Designing a nanobody against an SCO5918 family protein

The target was an SCO5918 family protein from Streptomycetaceae, and the site on it combined strand residues, helical surface and a short loop. All structures and effects of sequence changes described here were computed rather than measured.

Target sequence: MRCVIAGVAFDLTKDGVVAAMKGVKAEPATGVYVIVGRGHYPVKQVGEVVTGQDRRDFTATEVARAMTRLGFTVRDAAAEAAARELTPLEAASAMLGTPMSA

Starting nanobody: EVQLLESGGGEVQPGGSLRLSCAASGFTFSTYRMSWYRQAPGKQREWVSTILKSGIAAYAESVKGRFTISRDNAKNTLYLQMSSLRAEDTAVYYCAATDERLLRVNITDPSAYDYWGQGTLVTVKP

Predicted structure:
Amino acid sequence: MRCVIAGVAFDLTKDGVVAAMKGVKAEPATGVYVIVGRGHYPVKQVGEVVTGQDRRDFTATEVARAMTRLGFTVRDAAAEAAARELTPLEAASAMLGTPMSA
Amino acid sequence: EVQLLESGGGEVQPGGSLRLSCAASGFTFSTYRMSWYRQAPGKQREWVSTILKSGIAAYAESVKGRFTISRDNAKNTLYLQMSSLRAEDTAVYYCAATDERLLRVNITDPSAYDYWGQGTLVTVKP
């Protein structure tokens, strides 16, 4: 599948990305990350490994879009952390005027 | 001593096909990023295609869909299968290599590559 990252067209496949990430230790995932096998890899790390380009040369959005199109699960660790601080019940309680501490 | 030796160049008609080879020695081929570049008379060297050690490939827009880069790590050989050739593809084609473990990451910048072949001429008749 054609994926343009940093203005360069890469021929990416799901199997090719899995193979490229084999043996790669995940950096801490504090933002958008990709689940590859058992690993949770920051999207910028995946971009560096699969394209061989400096992470300053591409955006997280370009890589996340490419990974989603290939069928990988893409998550946002910061959004997940924020959601834990206000569960649906806790958010509903706050809207009903009940104070909540996080 | 590192050596890269291109072969397979020649003269073809428009719409024709050629397969270029680059025989490599003097380094661990399977761990290197490999690229093809080309230089037409009077022009700057132009990036054509890159294949990473993982086998992931990238192509210049002008050759996408017509050229296929591949590697055979058992034979220490890089290939470029060219099809649907056009007059604008006429150039000297160069094989280039760099250790992918280095932090230089711009795959289209020729300064990212440590080793270069001598080139093989491809001529597509007008």
């Amino acid at each position: 599948m054609r994926c343009v990252i940093a203005g360069v067209a890469f021929d990416l496949t799901k199997d090719g990305v899995v193979a490229a990430m084999k043996g790669v230790k995940a950096e801490p995932a504090t933002g958008v990350y990709v689940i590859v096998g058992r690993g949770h890899y920051p999207v910028k790390q995946v971009g560096e490994v699969v394209t061989g380009q400096d992470r300053r040369d591409f955006t997280a959005t370009e890589v996340a879009r490419a990974m989603t199109r290939l069928g990988f699960t893409v998550r946002d660790a910061a959004a997940e952390a924020a959601a834990r601080e206000l569960t649906p019940l806790e958010a509903a309680s706050a809207m009903l005027g009940t104070p909540m501490s996080a | 001593e590192v050596q890269l030796l291109e072969s397979g160049g020649g003269e073809v008609q428009p719409g024709g096909s050629l397969r270029l080879s680059c025989a490599a020695s003097g380094f661990t081929f399977s761990t290197y990023r490999m690229s093809w570049y080309r230089q037409a008379p009077g022009k700057q060297r132009e990036w054509v295609s890159t294949i990473l050690k993982s086998g992931i490939a990238a192509y210049a827009e002008s050759v996408k869909g017509r050229f296929t880069i591949s590697r055979d790590n058992a034979k220490n050989t890089l290939y470029l299968q060219m099809s649907s050739l056009r007059a604008e593809d006429t150039a000297v084609y160069y094989c280039a290599a760099t250790d992918e473990r280095l932090l230089r990451v711009n795959i289209t910048d020729p300064s990212a590559y440590d080793y270069w072949g001598q080139g093989t001429l491809v001529t597509v008749k007008p």

Numbering ran sequentially along each chain, not by an antibody scheme. In the starting binder, CDR2 residues A57 and Y59 made backbone hydrogen bonds to target strand residues D11 and A9. Binder I56 lay against target L12 and V50, while I107 in CDR3 met target F10 and loop residues G52 and Q53. Each mutant was made from the best binder so far, called the parent.

1. The first replacement was I to W at position 56, and predicted affinity fell sharply. Isoleucine had fitted against target L12 and V50, whereas the mutant could not be placed reliably. The indole was probably too large for that hydrophobic patch.

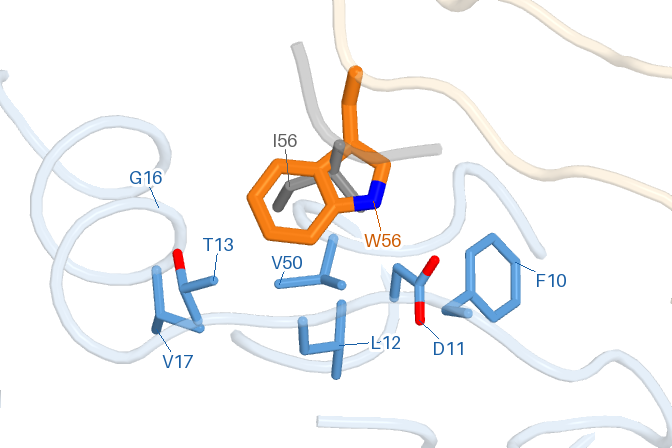
I to W at position 56 near target L12 and V50, with the old side chain gray, the new one orange and target residues blue. Each close-up shows one of several predicted models, with close polar atoms joined by dashes; the text goes by what most predictions agree on, which may be fewer bonds.

2. Introduced together, A to T at position 57 and A to G at position 58 compromised predicted affinity. These alanines had bonded to the target D11 backbone and rested on target F10, respectively. No dependable complex emerged, and neither replacement could be blamed separately.

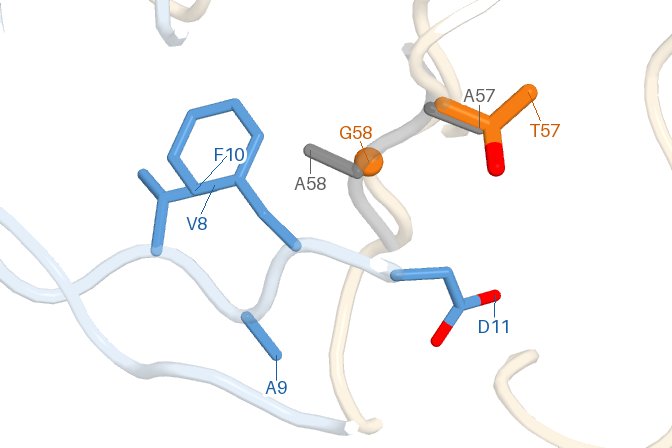
A to T at position 57 and A to G at position 58, beside target V8 through D11.

3. With L to T at position 52, A to V at position 58 and V to L at position 105, the binder was predicted to grip far less tightly. In CDR2, L52 had contacted target T51 and A58 target F10, while V105 in CDR3 only grazed the target loop. The new binding mode was uncertain, but lost packing at 52 or crowding at 58 seemed plausible.

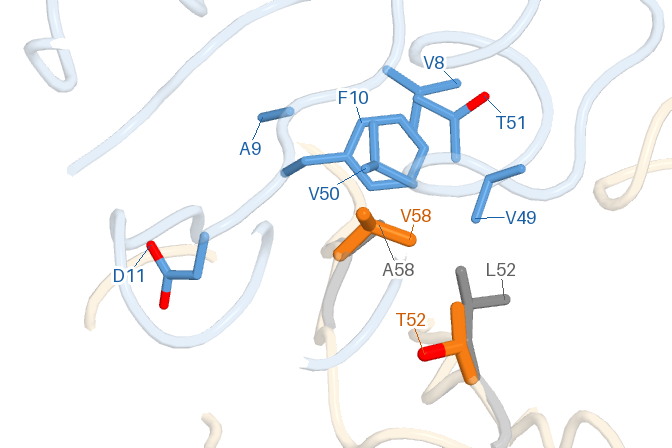
A to V at position 58 and L to T at position 52, laid onto the parent's pose near target F10 and T51.

4. Next came L to M at position 52, N to I at position 106 and I to D at position 107. Predicted affinity: much worse. Binder N106 had only skimmed the target, but I107 had nestled against target F10, G52 and Q53. Burying a carboxylate there would probably be costly, although the mutant gave no trustworthy structure to check.

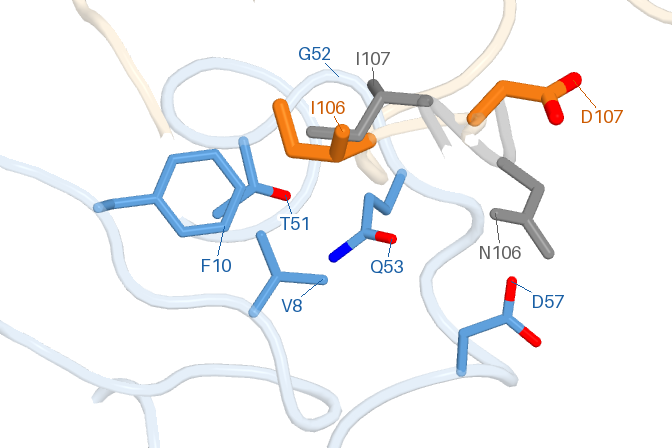
N to I at position 106 and I to D at position 107, laid onto the parent's pose near target F10, Q53 and D57.

5. Predicted affinity for the mutant with V to E at position 105 and N to D at position 106 went down. Both original residues had brushed target G52 and Q53, and the new contacts were unresolved. The added negative charges may have been repelled by target D54 and D57.

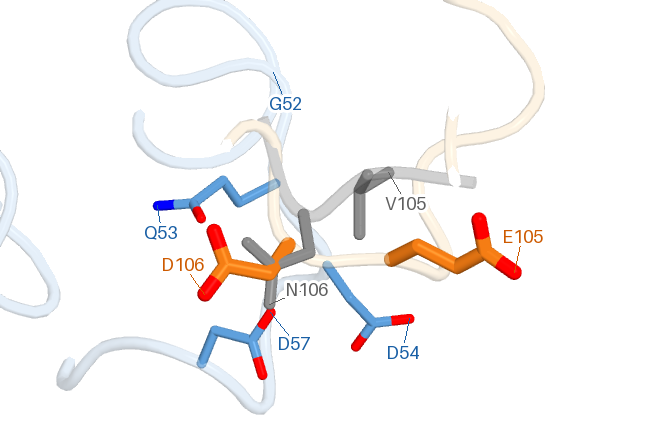
V to E at position 105 and N to D at position 106, near target Q53, D54 and D57.

6. Combining L to F at position 52, R to K at position 101 and I to S at position 107 severely compromised modelled affinity. Binder R101 had no lasting contact, so suspicion fell on the other two sites, although no clear docking resulted. Serine offered little hydrophobic surface to target F10, and phenylalanine may have crowded target T51.

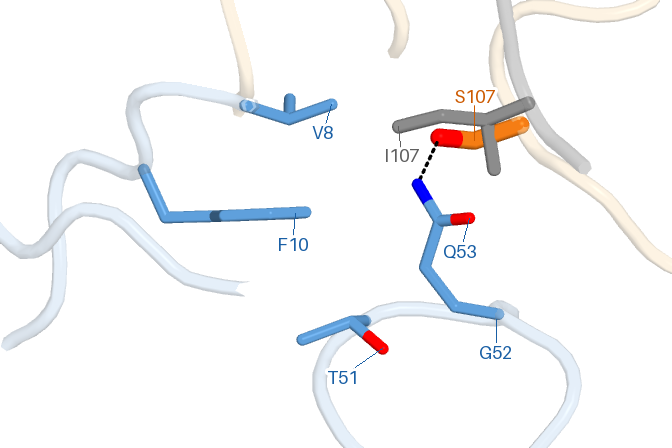
I to S at position 107, near target F10, G52 and Q53.

7. The binder carrying L to T at position 103 and S to R at position 111 was predicted to grip more tightly, and became the parent. Neither CDR3 position held a persistent target contact before or after. Binder I107, however, gained a backbone hydrogen bond to target Q53, suggesting an indirect effect on CDR3's shape.

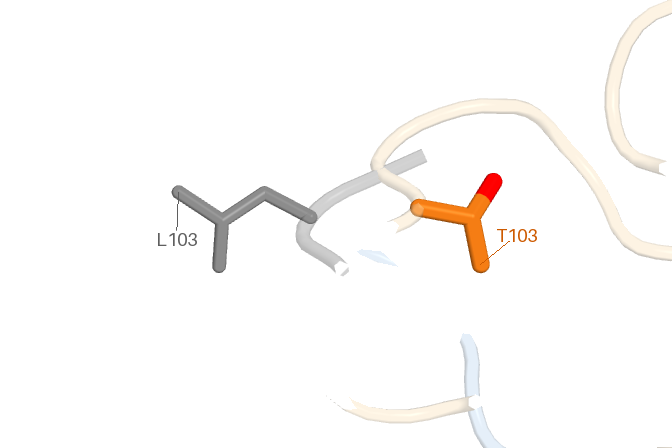
L to T at position 103, with the old binder laid onto the new pose and no target residue near enough to draw.

8. Then came T to N at position 108. Predicted affinity: improved, and the replacement was kept. Threonine had grazed target V8, and asparagine also reached lightly to target Q53. Nearby, binder N106 now packed against Q53 and hydrogen-bonded to target D57 and the backbone of target D54, so the benefit may have been partly indirect.

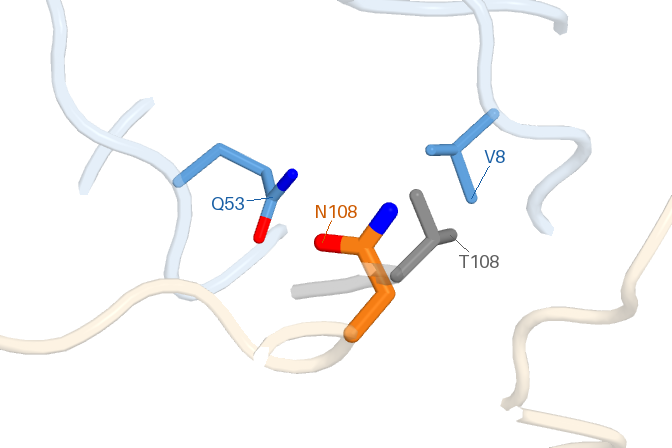
T to N at position 108, near target V8 and Q53.

9. Predicted affinity with A to G at position 58, L to T at position 102 and V to G at position 105 went up, and all three were carried forward. Position 58 exchanged packing against target F10 for glancing contact with V8 through F10. Position 102 still had no regular partner, and 105 still skimmed target G52. Binder L52 gained contact with G52 while binder I56 lost target G16, suggesting a small resettling that could not be credited to any one replacement.

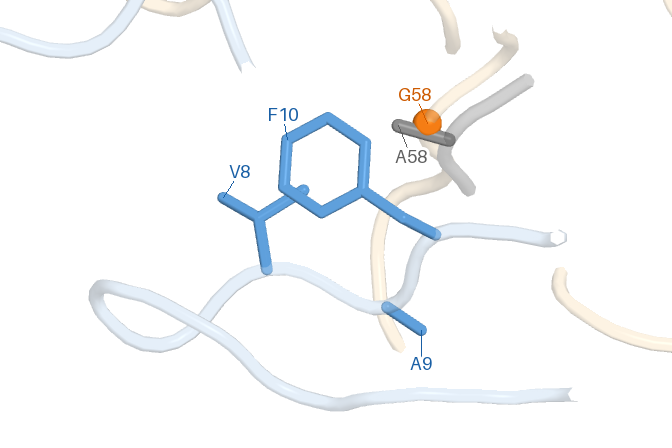
A to G at position 58, beside target V8, A9 and F10.

10. Introduced into this parent, N to T at position 108 lowered computed affinity. The reversal removed the light touch on target Q53 and kept that on V8. Binder N106 showed no loss of hydrogen bonds, so the contacts only partly explained the preference for asparagine.

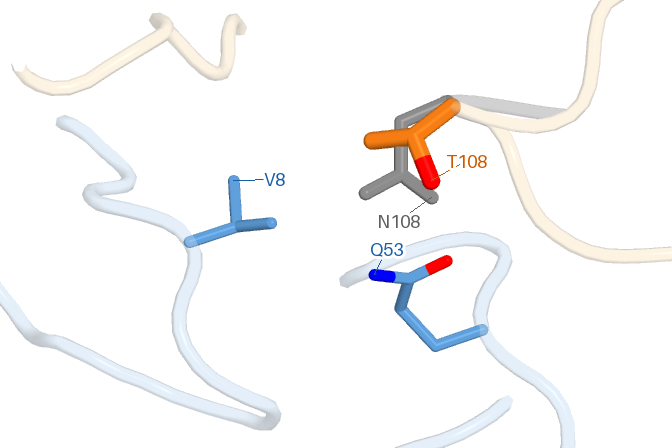
N to T at position 108, near target V8 and Q53.

11. With L to Y at position 52 and N to P at position 108, the binder was expected to hold far less tightly. Leucine had sat against target T51 and G52, and asparagine near V8 and Q53, but the mutant found no convincing placement. The ring may have been too bulky, or proline may have distorted CDR3.

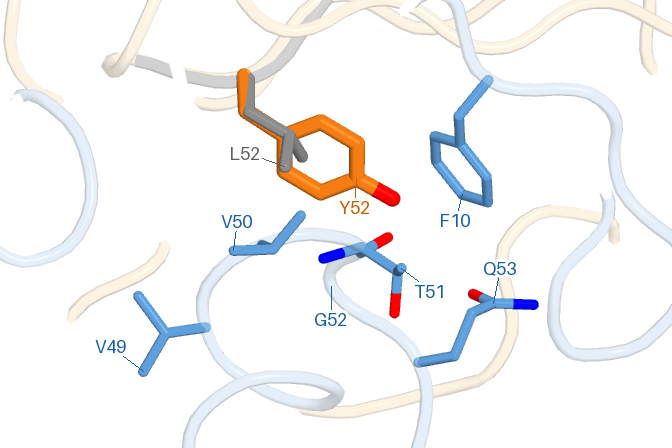
L to Y at position 52, laid onto the parent's pose near target T51 and G52.

12. L to M at position 52 was tried alone. Predicted affinity: about the same, and the parent stayed. Methionine kept contact with target T51 but lost G52; binder I56 regained target G16, and binder I107 stopped packing against target Q53. A flexible hydrophobic chain of similar size seemed acceptable, which pointed to the CDR3 replacements as the trouble in mutant 4.

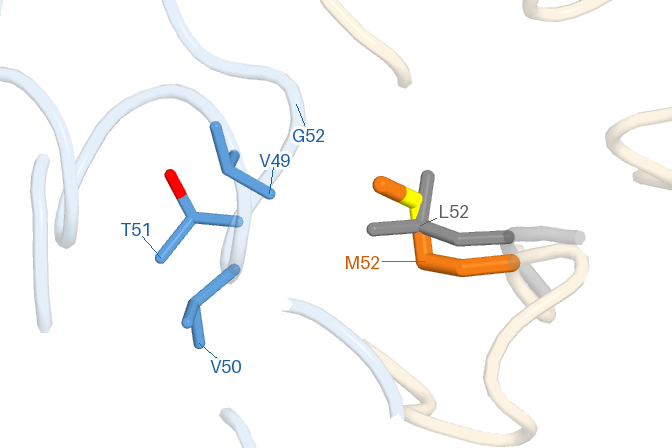
L to M at position 52, beside target V49 through G52.

13. Predicted affinity with R to A at position 33, Y to F at position 59 and I to V at position 107 dropped steeply. In CDR1, R33 had initially hydrogen-bonded to the target G52 backbone and by now only brushed it; alanine lost even that. Binder F59 preserved the backbone bond to target A9. Binder V107 kept its backbone bond to target Q53 but stopped packing against it, and binder L52 slipped off target G52. Either shortened side chain, at 33 or 107, could have mattered.

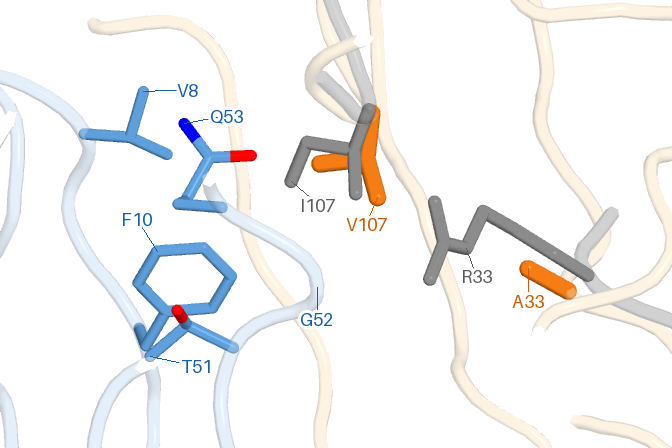
I to V at position 107 and R to A at position 33, near target F10, G52 and Q53.

14. Together, I to L at position 56 and I to T at position 107 greatly reduced modelled affinity. The isoleucines had covered target L12 and V50, and target F10 and the loop, respectively; the mutant's contacts were uncertain. Altered branching at 56 or added polarity at 107 may have spoiled the fit.

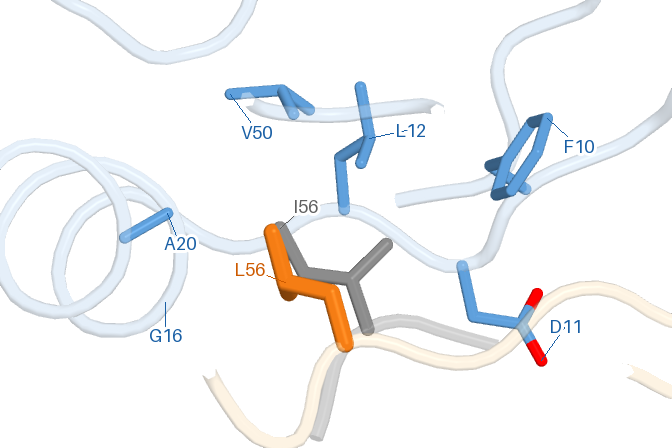
I to L at position 56, near target L12 and V50.

15. With only R to H at position 33, the binder was predicted to grip much less tightly. Histidine lost the faint contact with target G52, and binder I107 no longer packed against target Q53. That packing had also vanished harmlessly in mutant 12, so the contacts did not explain so large a drop. Arginine's reach or charge may have mattered.

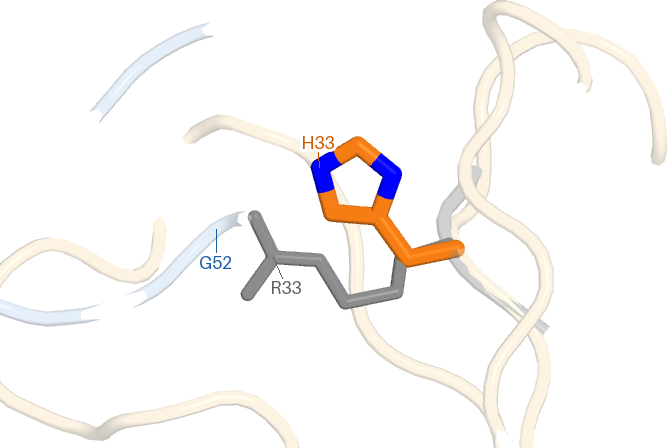
R to H at position 33, near target G52.

16. N to I at position 106 was tried alone. Predicted affinity: far worse. Asparagine had lain against target Q53 and bonded to target D54 and D57, whereas the mutant had no reliable bound arrangement. Isoleucine's side chain could not form hydrogen bonds, a likely cause.

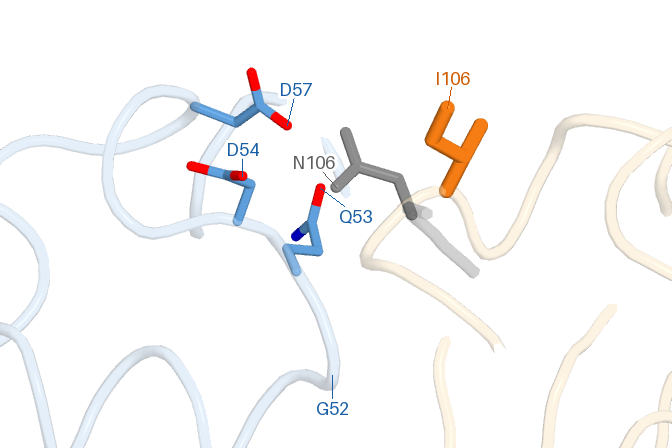
N to I at position 106, near target Q53, D54 and D57.

17. Predicted affinity with L to Y at position 52, I to Y at position 56 and G to W at position 58 fell heavily. The parent's residues had lain along the target strand, V50, T51 and G52, and no credible complex formed with their replacements. Three aromatic rings probably overfilled the space between CDR2 and the target.

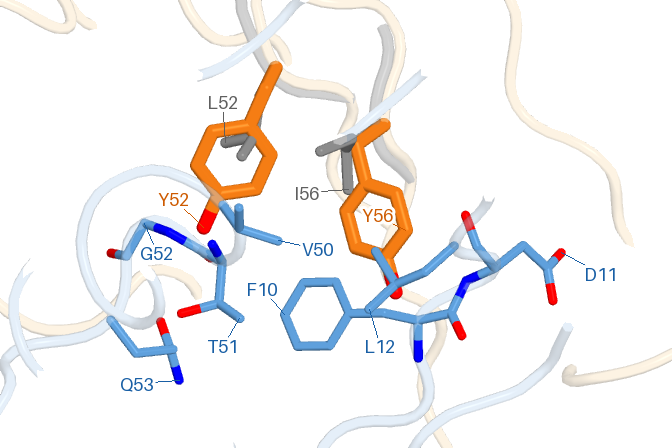
I to Y at position 56 and L to Y at position 52, laid onto the parent's pose near target L12, V50 and T51.

The best design was mutant 9, which carried G58, T102, T103, G105, N108 and R111. Its interface was modelled with confidence, and its predicted binding was far better than the starting nanobody's.

Final sequence: EVQLLESGGGEVQPGGSLRLSCAASGFTFSTYRMSWYRQAPGKQREWVSTILKSGIAGYAESVKGRFTISRDNAKNTLYLQMSSLRAEDTAVYYCAATDERTTRGNINDPRAYDYWGQGTLVTVKP

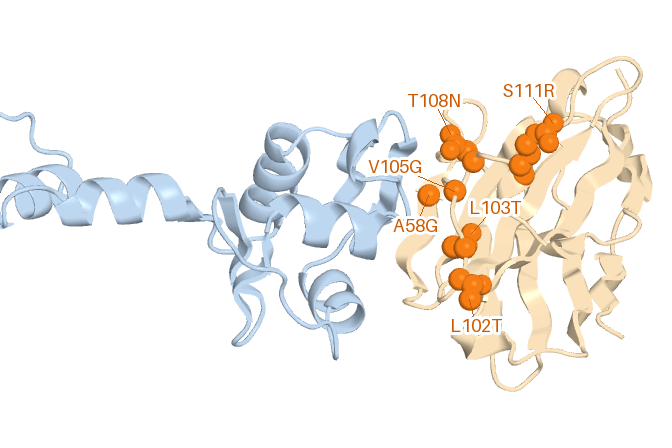
The final complex, with the target pale blue, the binder pale orange and side chains that differ from the start as orange spheres.

Overall, the predictions favored a compact CDR2 whose backbone paired, at 57 and 59, with target D11 and A9. Around that pairing they favored leucine or methionine at 52, isoleucine at 56 against target L12 and V50, and a small residue at 58. Binder W47, S54 and K64 contacted target V8, A20 and R2, respectively, but were never varied.

Near the target loop, they favored binder R33, a hydrogen-bonding N106, a hydrophobic I107 reaching target F10, and N108 over threonine. The clearest things to avoid were tryptophan at 56, histidine at 33 and isoleucine at 106. Aromatics at 52, acids at 105 and 106, and smaller or polar residues at 107 also fared poorly, though they were only tested in combinations.